The target is a bacterial protein containing a DsbA-like thioredoxin domain. The binding site combines several loops with helical segments and the edge of a strand.

Target sequence: MLRVVVYGDFNCPYSCLASSRVDVLLNAGSAQVEWRAVEHDLTIPATGQAVSGDLEVTLDREITEIRSLLRPGERFPIRRPPLRPNTRSAILAFAAAAPEHSDELRRALFAALWFDGRDTGARTVLDELGAPVTDHDPAGVAGAWRDAWLGLERVLVPMLVLPDGYVSRGLGALARLADLADLAPPSRDPA

The binder is a 117-residue nanobody that meets this site with all three CDR loops.

Starting binder: QVQLQESGGGLVQAGGSLRLSCKASGILSDFYFVTWYRQAPGKERELVALINKFGNTHTVDSVKGRFTISRDNVQNTVYLEMNNLKPEDTAVYYCNARYHYRDVEYWGQGTQVTVSS

In silico complex, binder last:
């Protein structure tokens, strides 16, 4: 059984695509995936950032690029959210989740922002997503994920670590996940 | 190929101030993060402050309230304003610029900051 680690952040649309591809991999039963949530942009205020001006333009370009990375038959209908959340609280909530619910919570956190436009930095939103918790020191768990991520050098999100220690980064991680999930190869001609 | 040029380092007495500059040869707003790191002798390189392309900033606790990162998109320059310097701030300071989701980053050569007691 292939065992991989994926580092991602809930406010990153490329991490959201990685999460979708992880679900294909898990549903095929061909791999075990440990998702490690990291805060990749420490500058985001606790209240988040309204999406306007340069951030709006940047997110539109990123979503357009993500659509160009989709494989034939792949559906990924994300929308630009109205706010870019701070993800510290979402990461702690994910780190606190009981292991049998972590895949479900990962999906819910990404969907709440990227499909529903909800502020996943808000306590009320996180409470509504409501994963059963295990009190295993979630700050310690999230800290360990961050330390391991930083130890890989040239850090960004998403990152994919294979069992042999090979690291794929960013767009390379997305391509590797698509291949591991046995998605159709990229189209040679525009559809 | 982007080049980063740090300047403004030097010798200063404890309690003093310095302003570091990181000037990019390309368009600075193409990079999502510009980060100041420092490395003291015998220690690992550590993050000091970072600024994203939208002007949001983060500084680590050990320098919070003393160091301020800022950017000037007209001059293609990121600054680190360092106040109330302490001997433990002595290090080589490095500027780093990188894209958001691509495995591409650039480093400056570093500028020495020495804080005497």
């Amino acid at each position: 059984m292939l065992r991989v680690v994926v580092y991602g952040d809930f406010n990153c649309p490329y991490s959201c695509l990685a999460s979708s591809r992880v679900d294909v991999l898990l549903n095929a039963g061909s791999a075990q995936v440990e998702w490690r949530a990291v805060e990749h942009d420490l500058t985001i205020p606790a209240t988040g950032q309204a999406v306007s001006g340069d951030l709006e333009v940047t997110l539109d370009r990123e979503i357009t690029e993500i659509r160009s990375l989709l494989r034939p038959g792949e559906r990924f209908p994300i929308r630009r959210p109205p706010l870019r959340p701070n993800t510290r609280s979402a990461i702690l909530a994910f780190a606190a989740a009981a292991p049998e619910h972590s895949d479900e919570l990962r999906r819910a956190l990404f969907a709440a922002l990227w499909f529903d436009g909800r502020d996943t930095g808000a306590r009320t939103v996180l409470d509504e997503l409501g994963a059963p918790v295990t009190d295993h020191d979630p700050a310690g768990v999230a800290g360990a994920w961050r330390d391991a991520w930083l130890g890989l050098e040239r850090v960004l999100v998403p990152m994919l670590v294979l069992p042999d220690g090979y690291v794929s980064r960013g767009l390379g991680a997305l391509a590797r996940l698509a291949d591991l999930a046995d998605l159709a190869p990229p189209s040679r001609d525009p559809a | 190929q982007v080049q980063l040029q740090e300047s403004g380092g030097g010798l200063v007495q404890a309690g003093g101030s310095l302003r570091l500059s990181c000037k990019a040869s390309g368009i600075l707003s193409d990079f999502y993060f510009v980060t100041w790191y420092r490395q003291a002798p015998g220690k690992e390189r550590e993050l000091v402050a970072l600024i994203n392309k939208f002007g949001n900033t983060h500084t680590v606790d050990s320098v919070k309230g003393r160091f301020t990162i800022s950017r000037d998109n007209v001059q293609n320059t990121v600054y680190l304003e360092m106040n109330n310097l302490k001997p433990e701030d002595t290090a080589v300071y490095y500027c780093n610029a990188r894209y958001h989701y691509r495995d591409v980053e650039y480093w400056g050569q570093g500028t020495q900051v020495t804080v005497s007691s």

Numbering runs sequentially along each chain and follows no antibody scheme. All structures and binding outcomes here are computed predictions, not measurements. Each design mutates the baseline, the best binder so far.

## Design 1: Y32Q

Would you expect Y32Q to loosen the binder's predicted hold?

Result: Yes, it loosens. In CDR1, Y32 hydrogen-bonds to target D41 and R84 and packs against D41. The glutamine variant has no reliable pose, suggesting that a polar tip without the ring is insufficient.

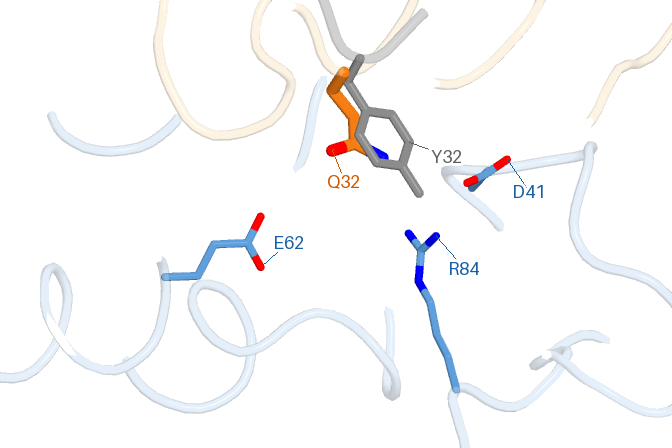
Y32Q beside target D41, E62 and R84, with the old side chain gray, the new one orange and target residues blue. Only one of the repeated predictions is pictured each time, with dashes for its possible hydrogen bonds; the description keeps to bonds found in a majority of the models.

## Design 2: Y32E

Does Y32E leave predicted binding unchanged?

Result: No, it goes down. Glutamate could in principle pair with target R84, but it also brings negative charge toward D41, where tyrosine offers a neutral hydroxyl. The pose is uncertain.

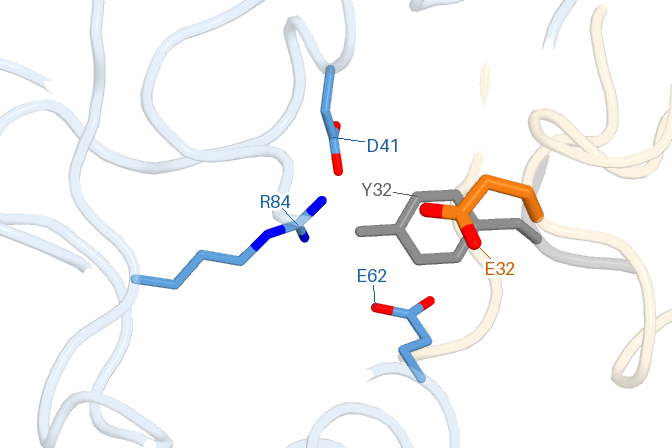
Y32E near target D41, E62 and R84.

## Design 3: D103R

Does D103R weaken or strengthen the modelled association?

Result: It weakens it greatly. In CDR3, D103 forms a salt bridge with target R154 and rests against R169. The variant cannot be placed confidently, plausibly because those arginines repel another positive charge.

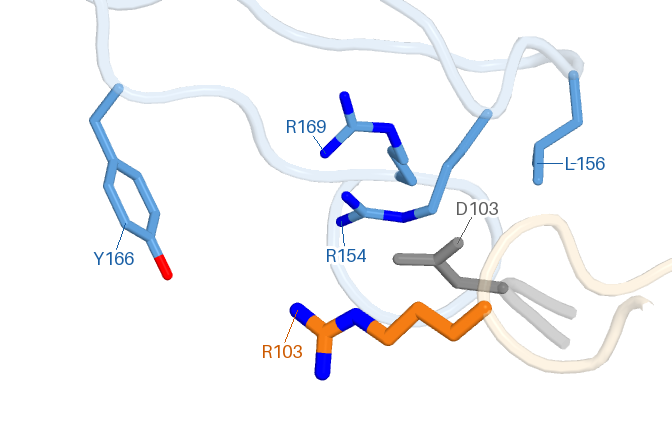
D103R overlaid on the baseline pose, with target R154, L156, Y166 and R169.

## Design 4: F33N

Would you expect F33N to loosen the modelled hold?

Result: Yes, sharply. The ring of F33 in CDR1 lies against target D41. Smaller, polar asparagine probably cannot replace that surface, and no dependable pose emerges.

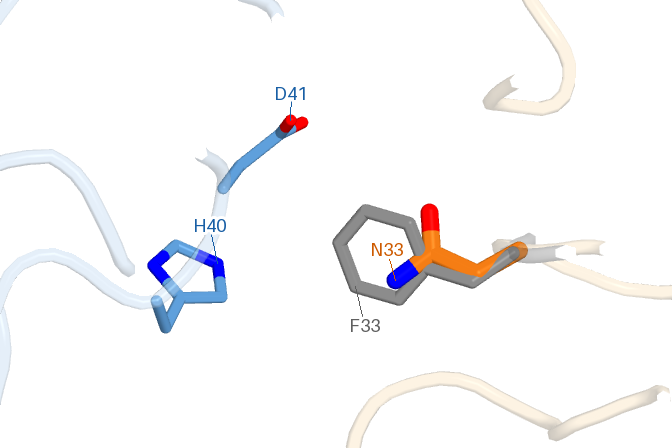
F33N beside target H40 and D41.

## Design 5: D103F

Does D103F leave computed binding unchanged?

Result: Yes, roughly, so the baseline keeps D103. Phenylalanine gives up the salt bridge and the contact with target R169, but packs on R154. Binder Y101 gains a hydrogen bond to target H40 and loses its backbone bond to L171. The salt bridge appears replaceable.

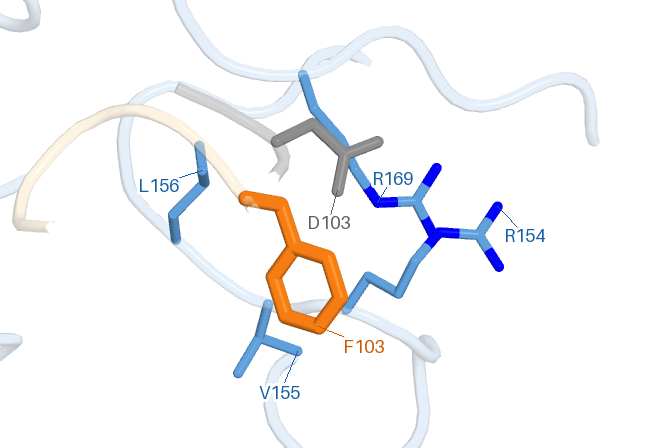
D103F with target R154, V155, L156 and R169.

## Design 6: Y32W

Does Y32W weaken or strengthen the predicted association?

Result: It weakens it, leaving the pose in doubt. Tryptophan is aromatic but bulkier, and lacks the hydroxyl that lets tyrosine bond to both target D41 and R84. A ring alone seems inadequate.

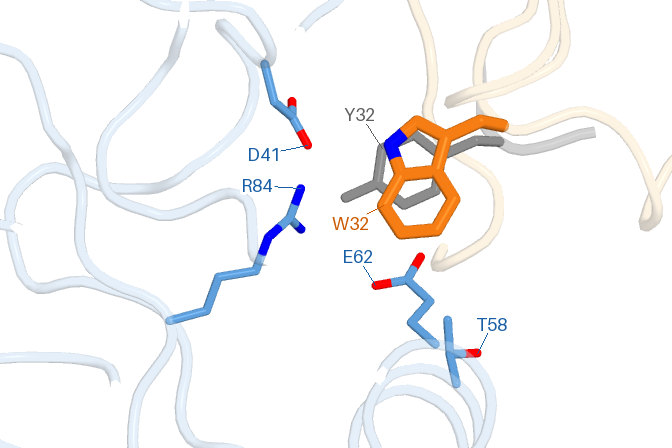
Y32W among target D41, T58, E62 and R84.

## Design 7: H58Y

Would you expect H58Y to loosen the computed hold?

Result: No, it tightens it, and Y58 joins the baseline. Both histidine and tyrosine at this CDR2 position pack against target L42 and T43. The unchanged partners do not explain the gain, though the larger ring may cover them better.

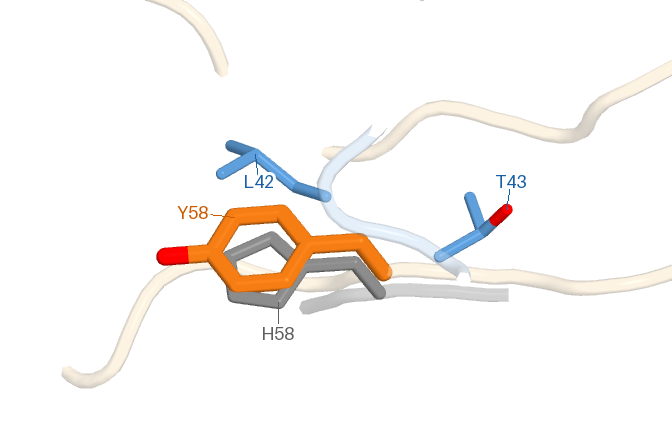
H58Y beside target L42 and T43.

## Design 8: F33G

Does F33G leave modelled binding unchanged?

Result: No, it falls steeply. Glycine removes the side chain that packs on target D41 and makes the backbone more flexible. As with asparagine, the pose is unreliable, pointing to a need for the ring's bulk.

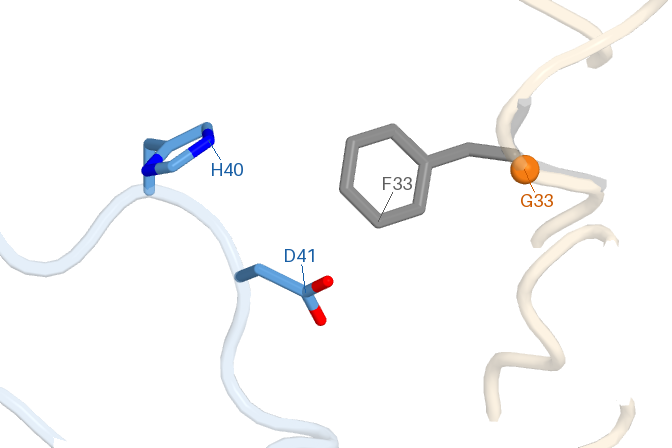
F33G near target H40 and D41.

## Design 9: R102Y

Does R102Y weaken or strengthen the computed association?

Result: It weakens it. In CDR3, R102 forms a salt bridge with target E65 and packs on L171. Tyrosine keeps the packing but offers E65 only a neutral hydrogen bond, while binder Y101 loses contact with target V157. The charge pair probably matters.

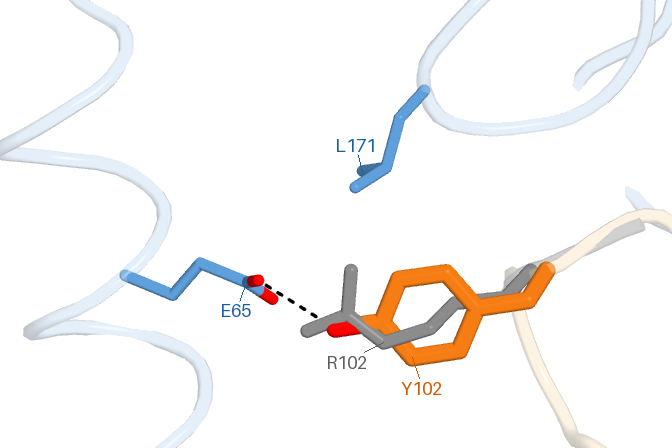
R102Y with target E65 and L171.

## Design 10: F54N

Would you expect F54N to loosen the predicted hold?

Result: Yes, greatly. F54 in CDR2 rests on a target helix at D54, L55 and T58. Asparagine likely offers too little nonpolar surface for this patch, and the variant finds no convincing pose.

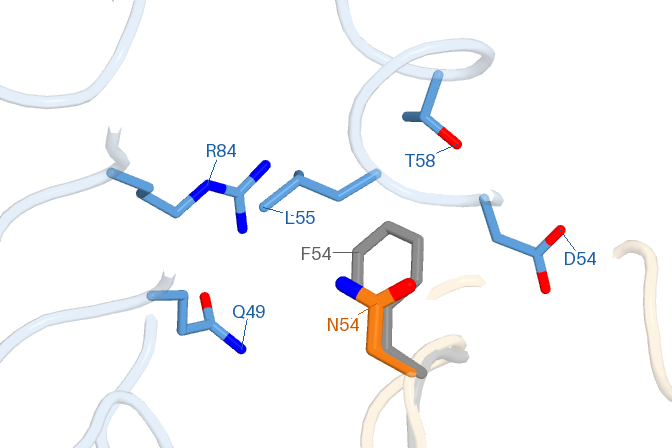
F54N overlaid on the baseline pose, with target Q49, D54, L55, T58 and R84.

## Design 11: D103M

Does D103M leave predicted binding unchanged?

Result: Yes, about the same, and D103 stays. Methionine loses the salt bridge but packs on target R154, L156 and R169, with a backbone hydrogen bond to R154. Binder Y101 again loses its backbone bond to target L171. As with phenylalanine, packing seems to compensate for the charge.

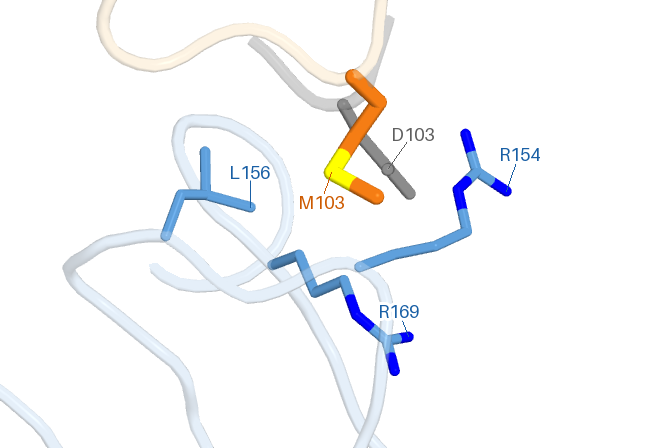
D103M among target R154, L156 and R169.

## Design 12: Y32L

Does Y32L weaken or strengthen the modelled association?

Result: It weakens it greatly, with no trustworthy pose. Leucine's side chain cannot make tyrosine's hydrogen bonds to target D41 and R84. Glutamine, glutamate and tryptophan each retain either polarity or a ring and cost less, suggesting that this position benefits from both.

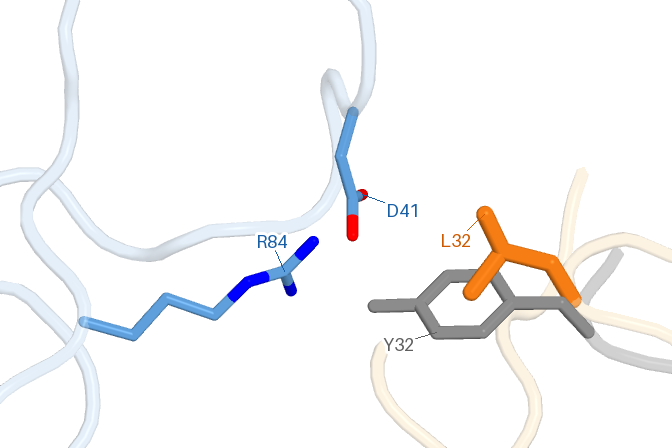
Y32L beside target D41 and R84.

## Design 13: R102N

Would you expect R102N to loosen the computed hold?

Result: Yes, severely, and the pose is unresolved. Asparagine lacks both the charge that pairs with target E65 and the length that packs on L171. Tyrosine still reaches both, which may explain its smaller penalty.

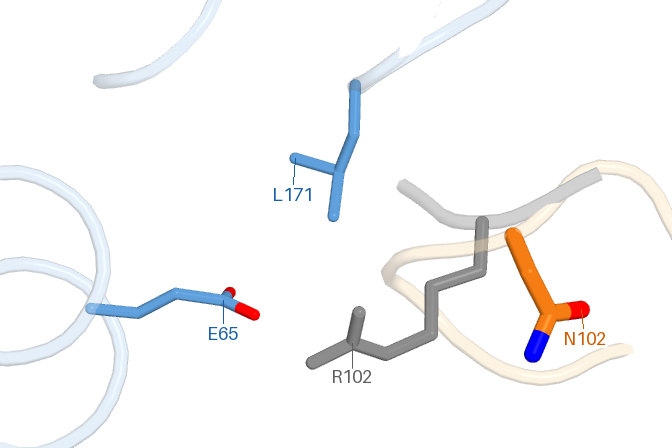
R102N overlaid on the baseline pose, with target E65 and L171.

## Design 14: Y58D

Does Y58D leave modelled binding unchanged?

Result: No, it drops sharply. Tyrosine lies against target L42 and T43, whereas short, charged aspartate only grazes them. Aspartate, histidine and tyrosine rank in an order consistent with broader coverage being better.

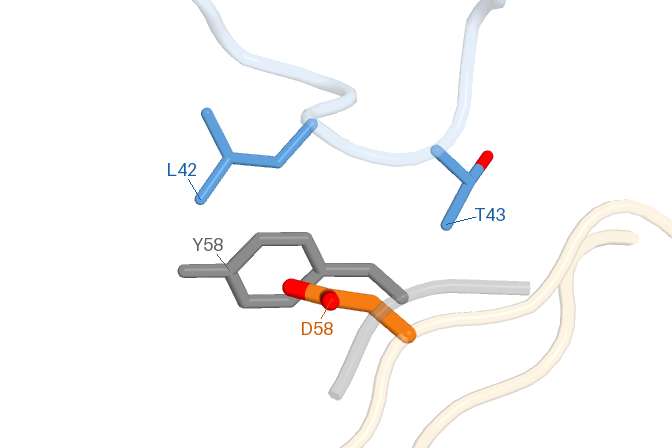
Y58D near target L42 and T43.

## Design 15: R102P

Does R102P weaken or strengthen the predicted association?

Result: It weakens it greatly, and the binder cannot be positioned with confidence. Like asparagine, proline lacks arginine's charge for target E65 and its long reach along L171. It may also distort the CDR3 backbone.

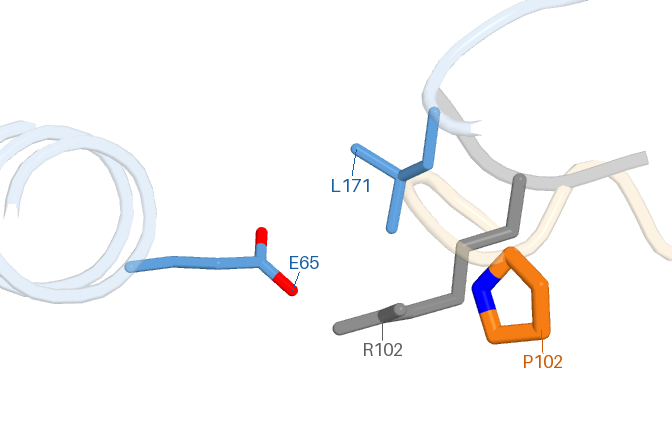
R102P overlaid on the baseline pose, with target E65 and L171.

## Design 16: K53M

Would you expect K53M to loosen the modelled hold?

Result: No, it tightens it, and M53 is carried forward alongside Y58. In CDR2, K53 puts a positive charge close to target R61. Methionine makes no persistent target contact, so the gain probably reflects relief of that repulsion. Binder Y32 also regains packing on target D41, and binder R98 now packs on target R154.

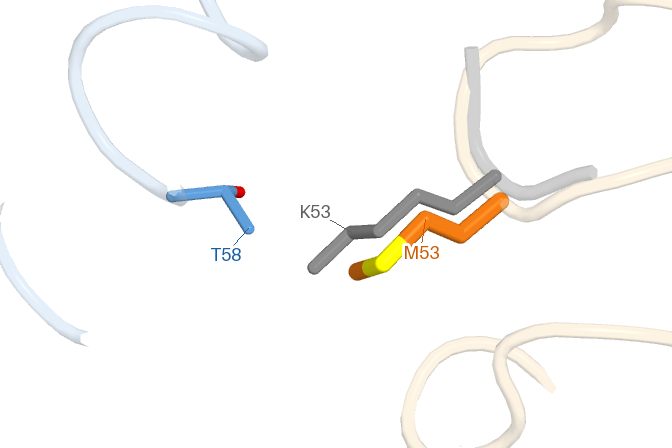
K53M near target T58.

## Design 17: H100E

Does H100E leave computed binding unchanged?

Result: No, it goes up, and E100 enters the baseline. Like the histidine it replaces in CDR3, glutamate packs on and hydrogen-bonds to target H40. It adds a salt bridge with R84, which apparently outweighs the nearby negative charges of D41 and E62. Binder Y101 gains packing and a hydrogen bond with target H40 but loses its backbone bond to L171, and binder R98 stops packing on target R154.

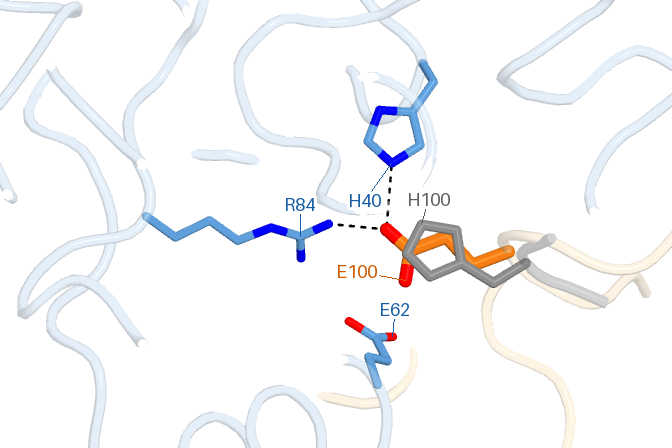
H100E among target H40, E62 and R84.

## The resulting binder

The best design combines H58Y, K53M and H100E. It has a confidently modelled interface and is predicted to bind far better than the starting nanobody.

Final binder: QVQLQESGGGLVQAGGSLRLSCKASGILSDFYFVTWYRQAPGKERELVALINMFGNTYTVDSVKGRFTISRDNVQNTVYLEMNNLKPEDTAVYYCNARYEYRDVEYWGQGTQVTVSS

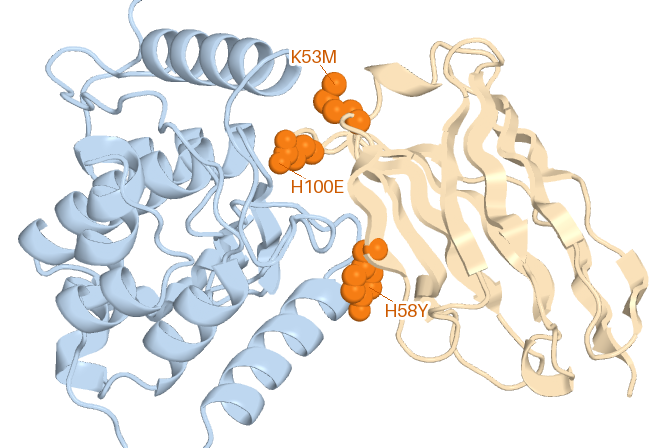
The whole complex, with the target pale blue, the binder pale orange and side chains that differ from the start as orange spheres.

## What this target wants

The predictions favor aromatic side chains on the binder's CDR1 and CDR2: Y32 bonding to target D41 and R84, F33 against D41, F54 on the helix around L55, and Y58 over L42 and T43. Small or charged replacements fare poorly where tried, and even tryptophan does not substitute for Y32.

They also favor charges matched to their neighbors: binder R102 for target E65, binder E100 for target R84, and neutral methionine at binder position 53 near target R61. Binder position 103 accepts aspartate, phenylalanine or methionine. Avoid arginine there, lysine at 53, and short residues at 102.

Binder Y101 packs broadly on target C12, P13, Y14, H40, E62 and V157. Binder L50, N52 and N56 meet the target loop around T43, and binder R98 bonds to the backbone of target V155. These positions contribute to the modelled interface, but their preferences remain untested.